A helical minibinder against RmuC

The surface that the binder covered on RmuC, a DNA recombination protein from Pseudomonadota, was one face of a long helical stretch: a stripe of aliphatic and aromatic side chains bordered by charges. Nothing here was measured, as a computer model both predicted the interfaces and judged each change in binding.

Target sequence: MAIEKRSSEVWKVLGAVKTEFGKFGDVLAKTRKKLDEARNTIDQAEVRTRQIGRQLVKVESLPAEEASQVWPEELGLPELEDDEA

Starting binder: SDELEEILRELEREARRARRLKRILRRMMRDGSPPSPELRRVIALISRKLRIARREIKELRAVIAKERRLRRRQ

Predicted starting complex, target first:
């Protein structure tokens, strides 16, 4: 019967849409979250790079005694990028 | 990062699937099926999500490009 056949086809397509719409929504939300995290990470790296640059300028302009006081643990820092843990 | 690139591929894949579904739904409306308010609403919802996806894909590509530039060896 044509009406039953068409209704069955619509039902199947709407079921597939419901499943894919859920998946699509999940991926969109995941993407937004990961984009925000990546931007924060990049922003923090840029801030830290500027802070390290300022500290290096201070060390170059200080007597050796004060330079060691500025960085009491600093060189545990440069082993990697210093993230102030 | 590899994670962001994987997410980009996943988002592109889901957008392609959504576009396919939208085409099927539009064909069903054209082929003499009585227009249903539910079908029209579903098409509109898919279209809205596709607009969001296009924006997020553009943002993802920009972030990935920036990451690659920051990792450039010097």
């Amino acid at each position: 019967m044509a009406i039953e056949k068409r209704s069955s086809e619509v039902w199947k397509v709407l079921g597939a849409v419901k499943t894919e719409f859920g998946k699509f929504g999940d991926v969109l939300a995941k993407t937004r979250k990961k984009l925000d995290e990546a931007r924060n990470t990049i922003d923090q790296a840029e801030v830290r790079t500027r802070q390290i640059g300022r500290q290096l300028v201070k060390v170059e302009s200080l007597p050796a005694e004060e330079a060691s006081q500025v960085w009491p643990e600093e060189l545990g820092l440069p082993e990697l990028e210093d993230d102030e843990a | 990062s590899d994670e962001l690139e994987e997410i980009l591929r996943e988002l592109e894949r889901e957008a392609r699937r959504a576009r396919r579904l939208k085409r099927i739904l539009r064909r069903m409306m054209r082929d003499g099926s009585p227009p249903s308010p539910e079908l029209r609403r579903v098409i509109a919802l898919i279209s809205r999500k596709l607009r969001i996806a296009r924006r997020e894909i553009k943002e993802l590509r920009a972030v990935i490009a920036k990451e690659r530039r920051l990792r450039r060896r010097q």

The 74-residue binder laid two helices along this stripe. Each trial made one or more swaps in the working design, the best binder up to that point.

Trial 1. Swapping leucine 11 to arginine, isoleucine 24 to leucine and isoleucine 46 to tyrosine sent computed binding far down. Leu11 had rested on the target's Val27 and Thr31, and Ile46 on its Phe21. A charge and a bulky ring may have fitted these largely nonpolar sites poorly, but the variant could not be placed reliably.

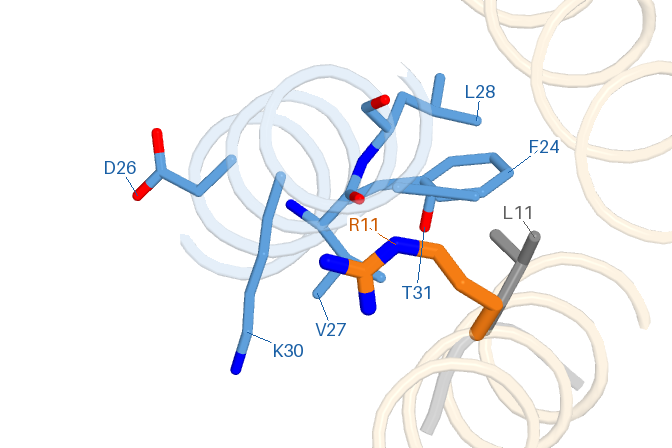
Leucine 11 to arginine, overlaid on the earlier pose near target Val27 and Thr31, with the old side chain gray, the new one orange and target residues blue. Only one of the repeated predictions is pictured each time, with dashes for its possible hydrogen bonds; only those that persist from model to model count as bonds in the text.

Trial 2. With leucine 11 to valine, leucine 50 to alanine and glutamate 56 to valine, the design was far inferior by the score. No trustworthy complex emerged. Shorter side chains probably withdrew packing from target Phe24, Val27 and Thr31, and valine could not reproduce Glu56's salt bridge to target Arg32.

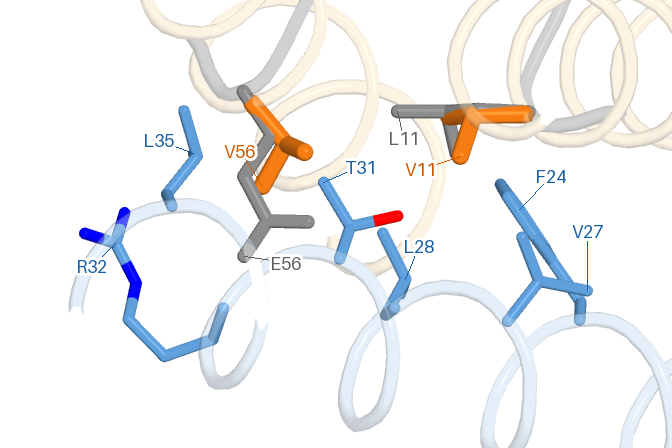
Leucine 11 to valine and glutamate 56 to valine, overlaid on the earlier pose near target Val27, Thr31 and Arg32.

Trial 3. Leucine 4 to tyrosine, methionine 28 to valine and leucine 70 to phenylalanine were expected to make a weaker binder. Tyr4 still met target Ala38, but Val28 only grazed a patch that methionine had covered, target Val10 and Val13, and Phe70 left target Ile42. Binder Glu59 also lost its salt bridge to target Arg39. Both ends of the interface appeared to loosen.

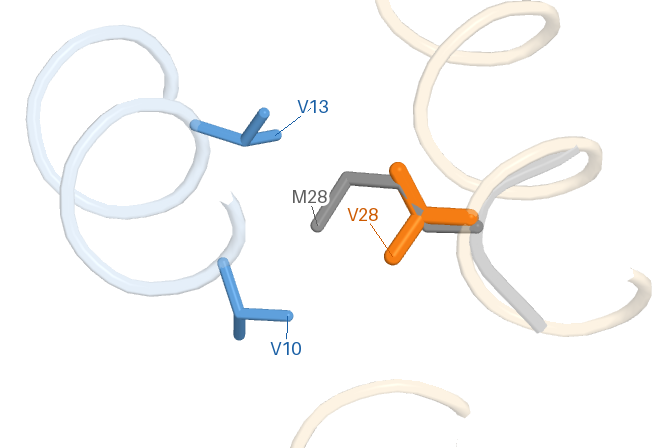
Methionine 28 to valine, beside target Val10 and Val13.

Trial 4. Swaps of glutamate 14 to glutamine, leucine 50 to isoleucine and leucine 70 to arginine brought computed binding down. Gln14 removed a negative charge near target Glu20, but Ile50 scarcely reached target Phe24 and Arg70 merely brushed target Ile42. The lost packing may have outweighed any electrostatic relief.

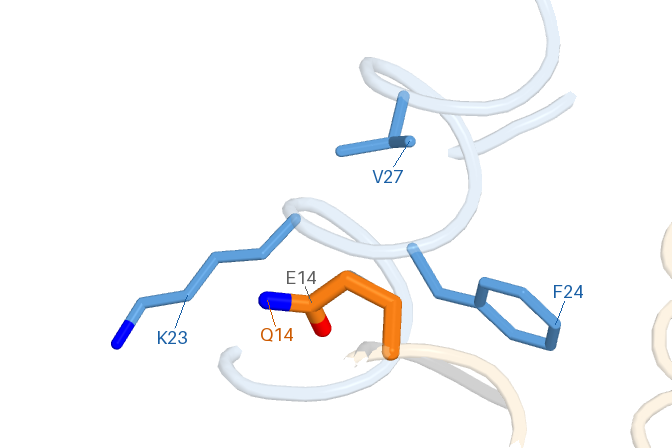
Glutamate 14 to glutamine, with target Lys23, Phe24 and Val27.

Trial 5. Isoleucine 24 to leucine, alone, left computed binding essentially unchanged and was not kept. The position lost its contact with target Val13, which suggested that this contact mattered little and that the other swaps accounted for the fall in trial 1.

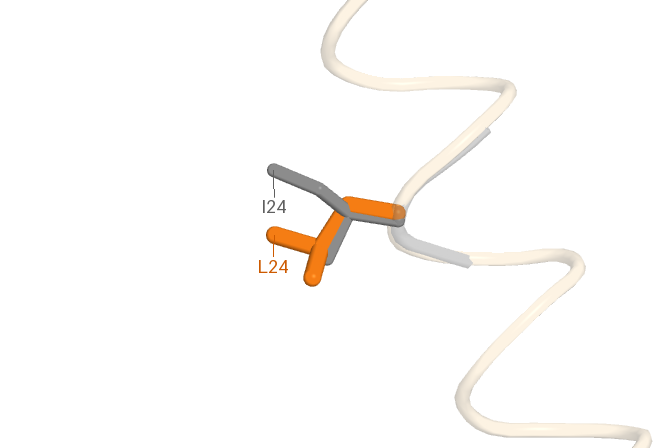
Isoleucine 24 to leucine, with no target residue near enough to draw.

Trial 6. The combination of leucine 25 to phenylalanine, lysine 49 to leucine and leucine 50 to methionine was inferior by the score. Phe25 kept the same target partners, Val13 and Val17. However, Lys49 had stretched across target Phe21, Phe24 and Leu28, and leucine missed the last of these, while Met50 made only glancing contact with Phe24. The middle of the stripe seemed less well covered.

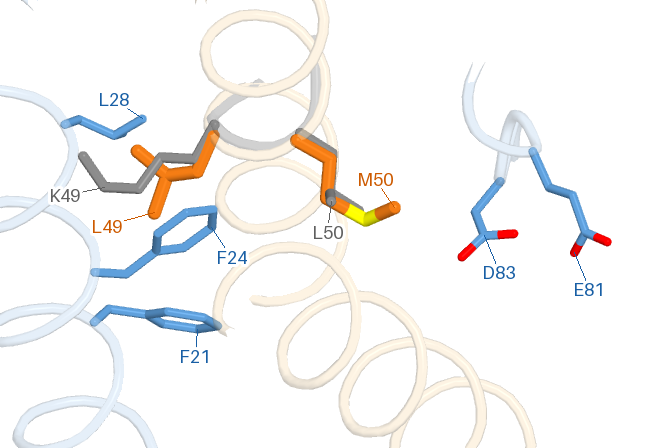
Lysine 49 to leucine and leucine 50 to methionine, near target Phe21, Phe24 and Leu28.

Trial 7. After glutamate 3 to arginine, lysine 49 to isoleucine and glutamate 59 to histidine, a much weaker binder was expected. Glu3 had paired with target Lys34, and Glu59 with target Arg32 and Arg39. Removing both acids plausibly spoiled the match to this basic border, although there was no dependable pose to confirm it.

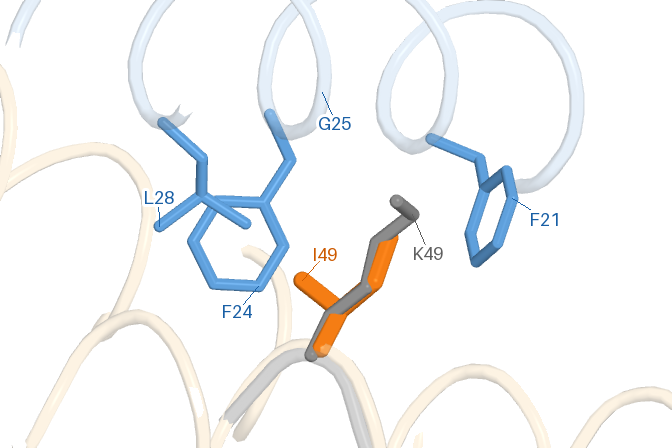
Lysine 49 to isoleucine, overlaid on the earlier pose near target Phe21, Phe24 and Leu28.

Trial 8. Valine 63 to isoleucine came out level by the score and was set aside. The larger side chain reached beyond target Leu35 to Ala38 and Arg39, but binder Glu59 lost its salt bridge to target Arg32, perhaps cancelling the gain.

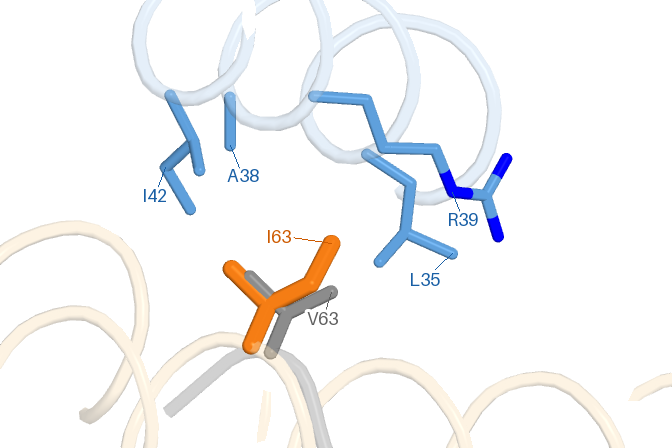
Valine 63 to isoleucine, among target Leu35, Ala38 and Arg39.

Trial 9. Glutamate 67 to arginine made no appreciable difference to computed binding, so the starting design remained. Glutamate had only skimmed target Ile42 and arginine found no lasting partner, which probably made the charge reversal harmless.

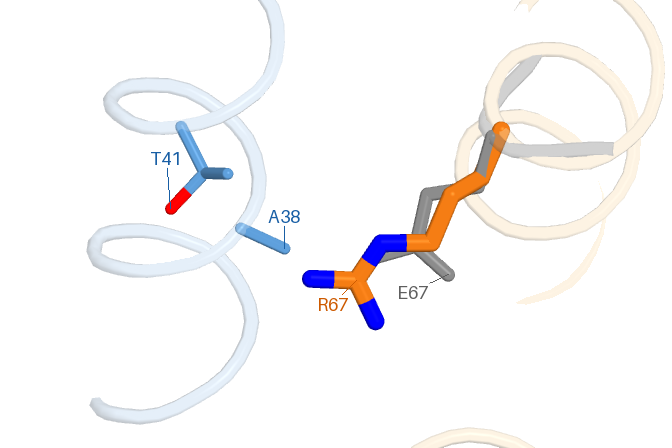
Glutamate 67 to arginine, near target Ala38 and Thr41.

Trial 10. With valine 42 to leucine, computed binding went up. Sitting early in the second helix, the longer side chain kept target Val17 and also reached target Leu14, presumably burying more nonpolar surface. This single swap prevailed even though binder Arg55 came close to the like-charged target Arg32, and it entered the working design.

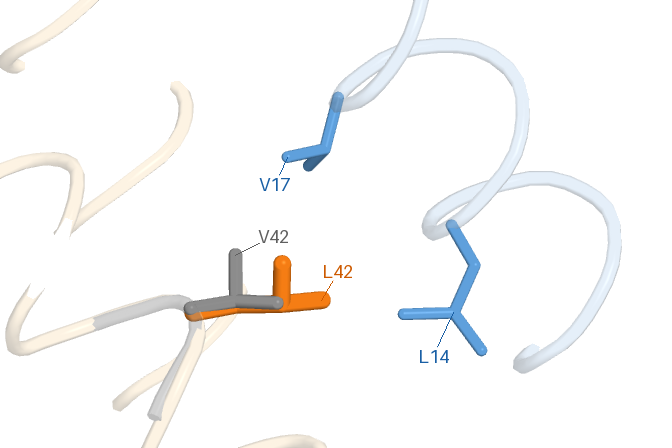
Valine 42 to leucine, beside target Leu14 and Val17.

Trial 11. Leucine 21 to histidine, proline 35 to histidine and arginine 73 to methionine proved superior by the score, and all were carried forward. His21 retained target Val17 and Glu20, and Met73 made no persistent contact. In the loop, where proline had been unengaged, His35 settled against target Val10 and Trp11. That extension was the likeliest cause, though it was not tested alone.

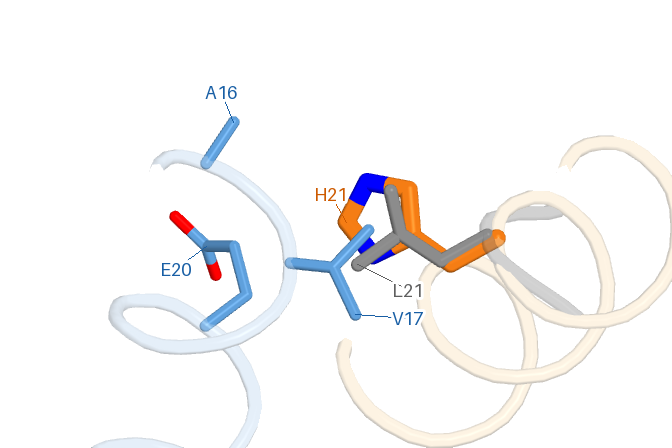
Leucine 21 to histidine, with target Ala16, Val17 and Glu20.

Trial 12. Arginine 19 to histidine, isoleucine 24 to leucine and lysine 58 to tyrosine held computed binding about steady and were not adopted. In a shifted pose, Leu24 lay on target Val13, His19 met target Leu77 and Pro78, and Tyr58 met target Pro63 and Ala67. The new contacts outside the main stripe brought no evident net benefit.

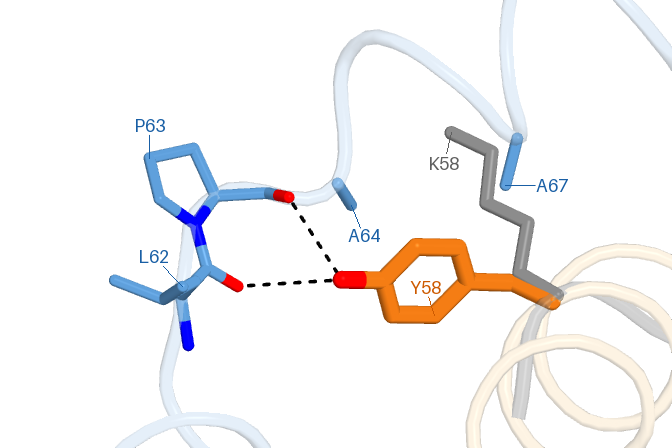
Lysine 58 to tyrosine, near target Pro63 and Ala67.

Trial 13. On swapping leucine 11 to tyrosine, glutamate 56 to methionine and leucine 70 to proline, computed binding went down sharply. The binder's placement became uncertain. Tyrosine may have crowded target Val27 and Thr31, methionine had no charge to offer target Arg32, and proline could have distorted the binder's helix opposite target Ile42.

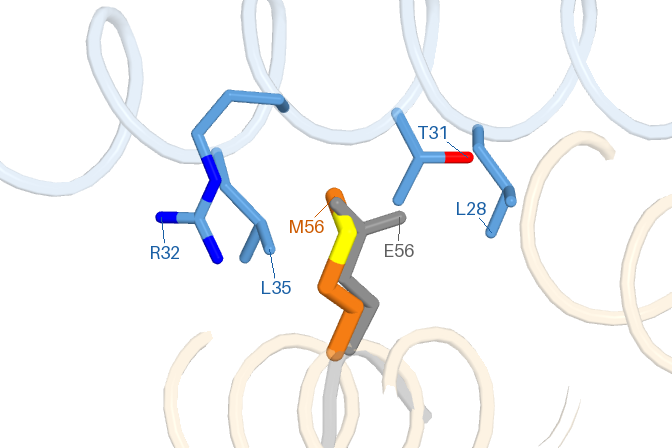
Glutamate 56 to methionine, overlaid on the earlier pose near target Thr31, Arg32 and Leu35.

Trial 14. A variant with glutamate 14 to alanine, arginine 16 to alanine and histidine 21 to proline was expected to be a weaker binder. Ala14 still touched target Phe24 and Val27, and position 16 stayed out of the interface, but Pro21 lost target Glu20. The pose moved, parting binder Leu42 from target Val17. Proline, which lacks a backbone amide hydrogen, may have disturbed the first helix.

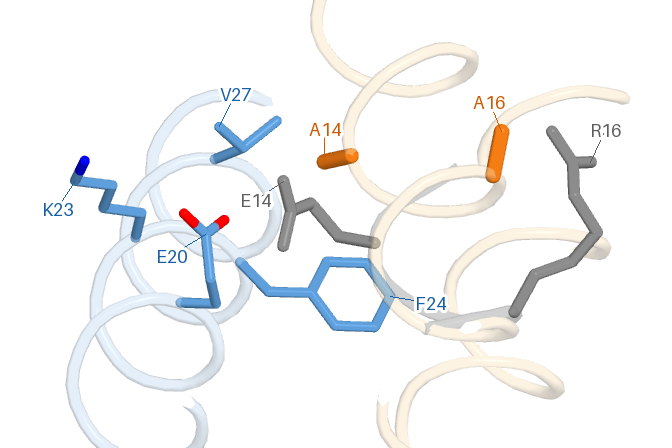
Glutamate 14 to alanine and arginine 16 to alanine, with target Glu20, Phe24 and Val27.

Trial 15. Isoleucine 7 to glutamine, leucine 45 to glycine and lysine 49 to asparagine sent computed binding up, and all joined the working design. Gln7 preserved the packing against target Lys30, Thr31 and Lys34 while adding a hydrogen bond to Thr31. Asn49 kept target Phe21, Phe24 and Leu28. Gly45 nearly lost Phe21, but the binder shifted and its Leu42 met that ring and target Lys18. The hydrogen bond, the new seating or both could have been responsible.

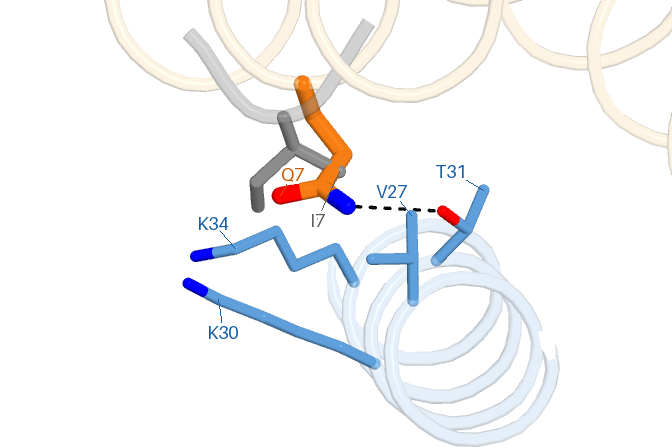
Isoleucine 7 to glutamine, among target Lys30, Thr31 and Lys34.

Trial 16. Glutamate 10 to glutamine, glutamate 38 to aspartate and glycine 45 to leucine were roughly neutral by the score and were not retained. Gln10 stayed on target Val27, and Asp38 gave up a marginal contact with target Leu14. Leu45 regained target Phe21, so neither this contact nor the glycine appeared essential.

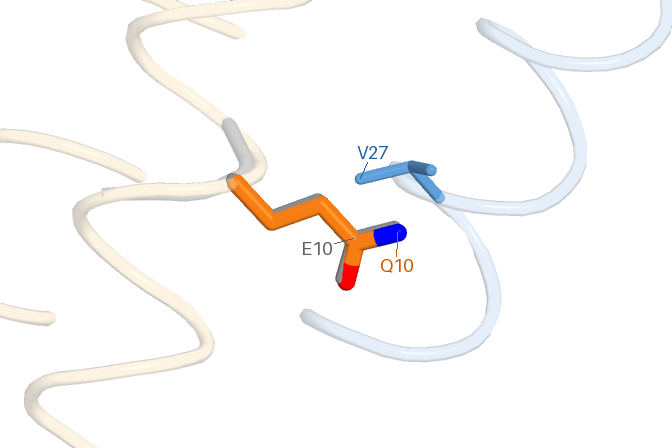
Glutamate 10 to glutamine, beside target Val27.

Trial 17. Serine 33 to glutamate was expected to bind about equally well, and the working design stood. Either loop residue only grazed target Val10. Binder Lys66 and Leu70 stopped packing against target Glu46, at no apparent cost.

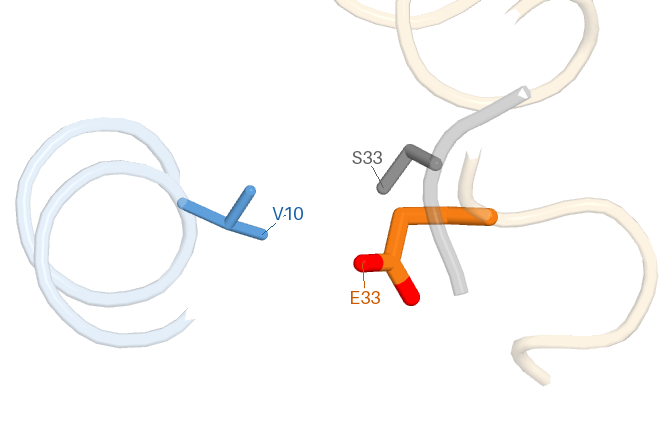
Serine 33 to glutamate, near target Val10.

The best design came from trial 15 and was expected to be a far stronger binder than the start. It carried Gln7, His21, His35, Leu42, Gly45, Asn49 and Met73, and its interface was predicted with confidence.

Final binder: SDELEEQLRELEREARRARRHKRILRRMMRDGSPHSPELRRLIAGISRNLRIARREIKELRAVIAKERRLRRMQ

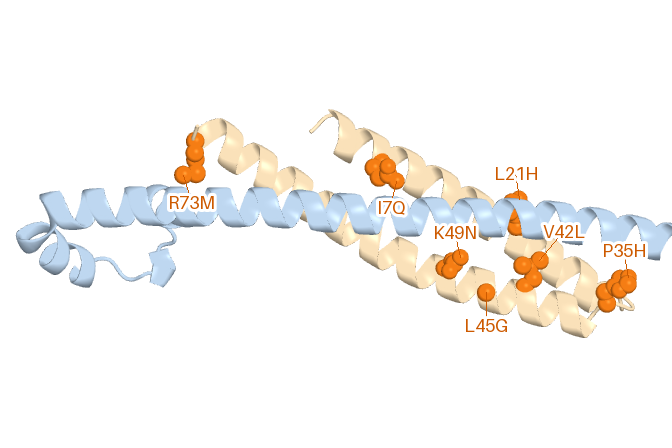
The final complex, with the target pale blue, the binder pale orange and side chains that differ from the start as orange spheres.

The predictions favored continuous nonpolar cover of the stripe: binder Leu11 on target Val27 and Thr31, Ile46 on Phe21 and Leu50 on Phe24, with binder Met28 and Leu70 toward the ends. They also favored acids at binder positions 3, 56 and 59, facing target Lys34, Arg32 and Arg39. These preferences were inferred from grouped swaps, and only leucine at position 42 raised computed binding by itself. Polar side chains appeared in improved designs where they kept or extended the packing, as with binder Gln7, His21, Asn49 and the loop's His35, which finally hydrogen-bonded to target Ser7 and Trp11. The predictions disfavored combinations that replaced binder Leu11, removed the paired acids, loosened the hold on target Phe24 or put proline in a helix.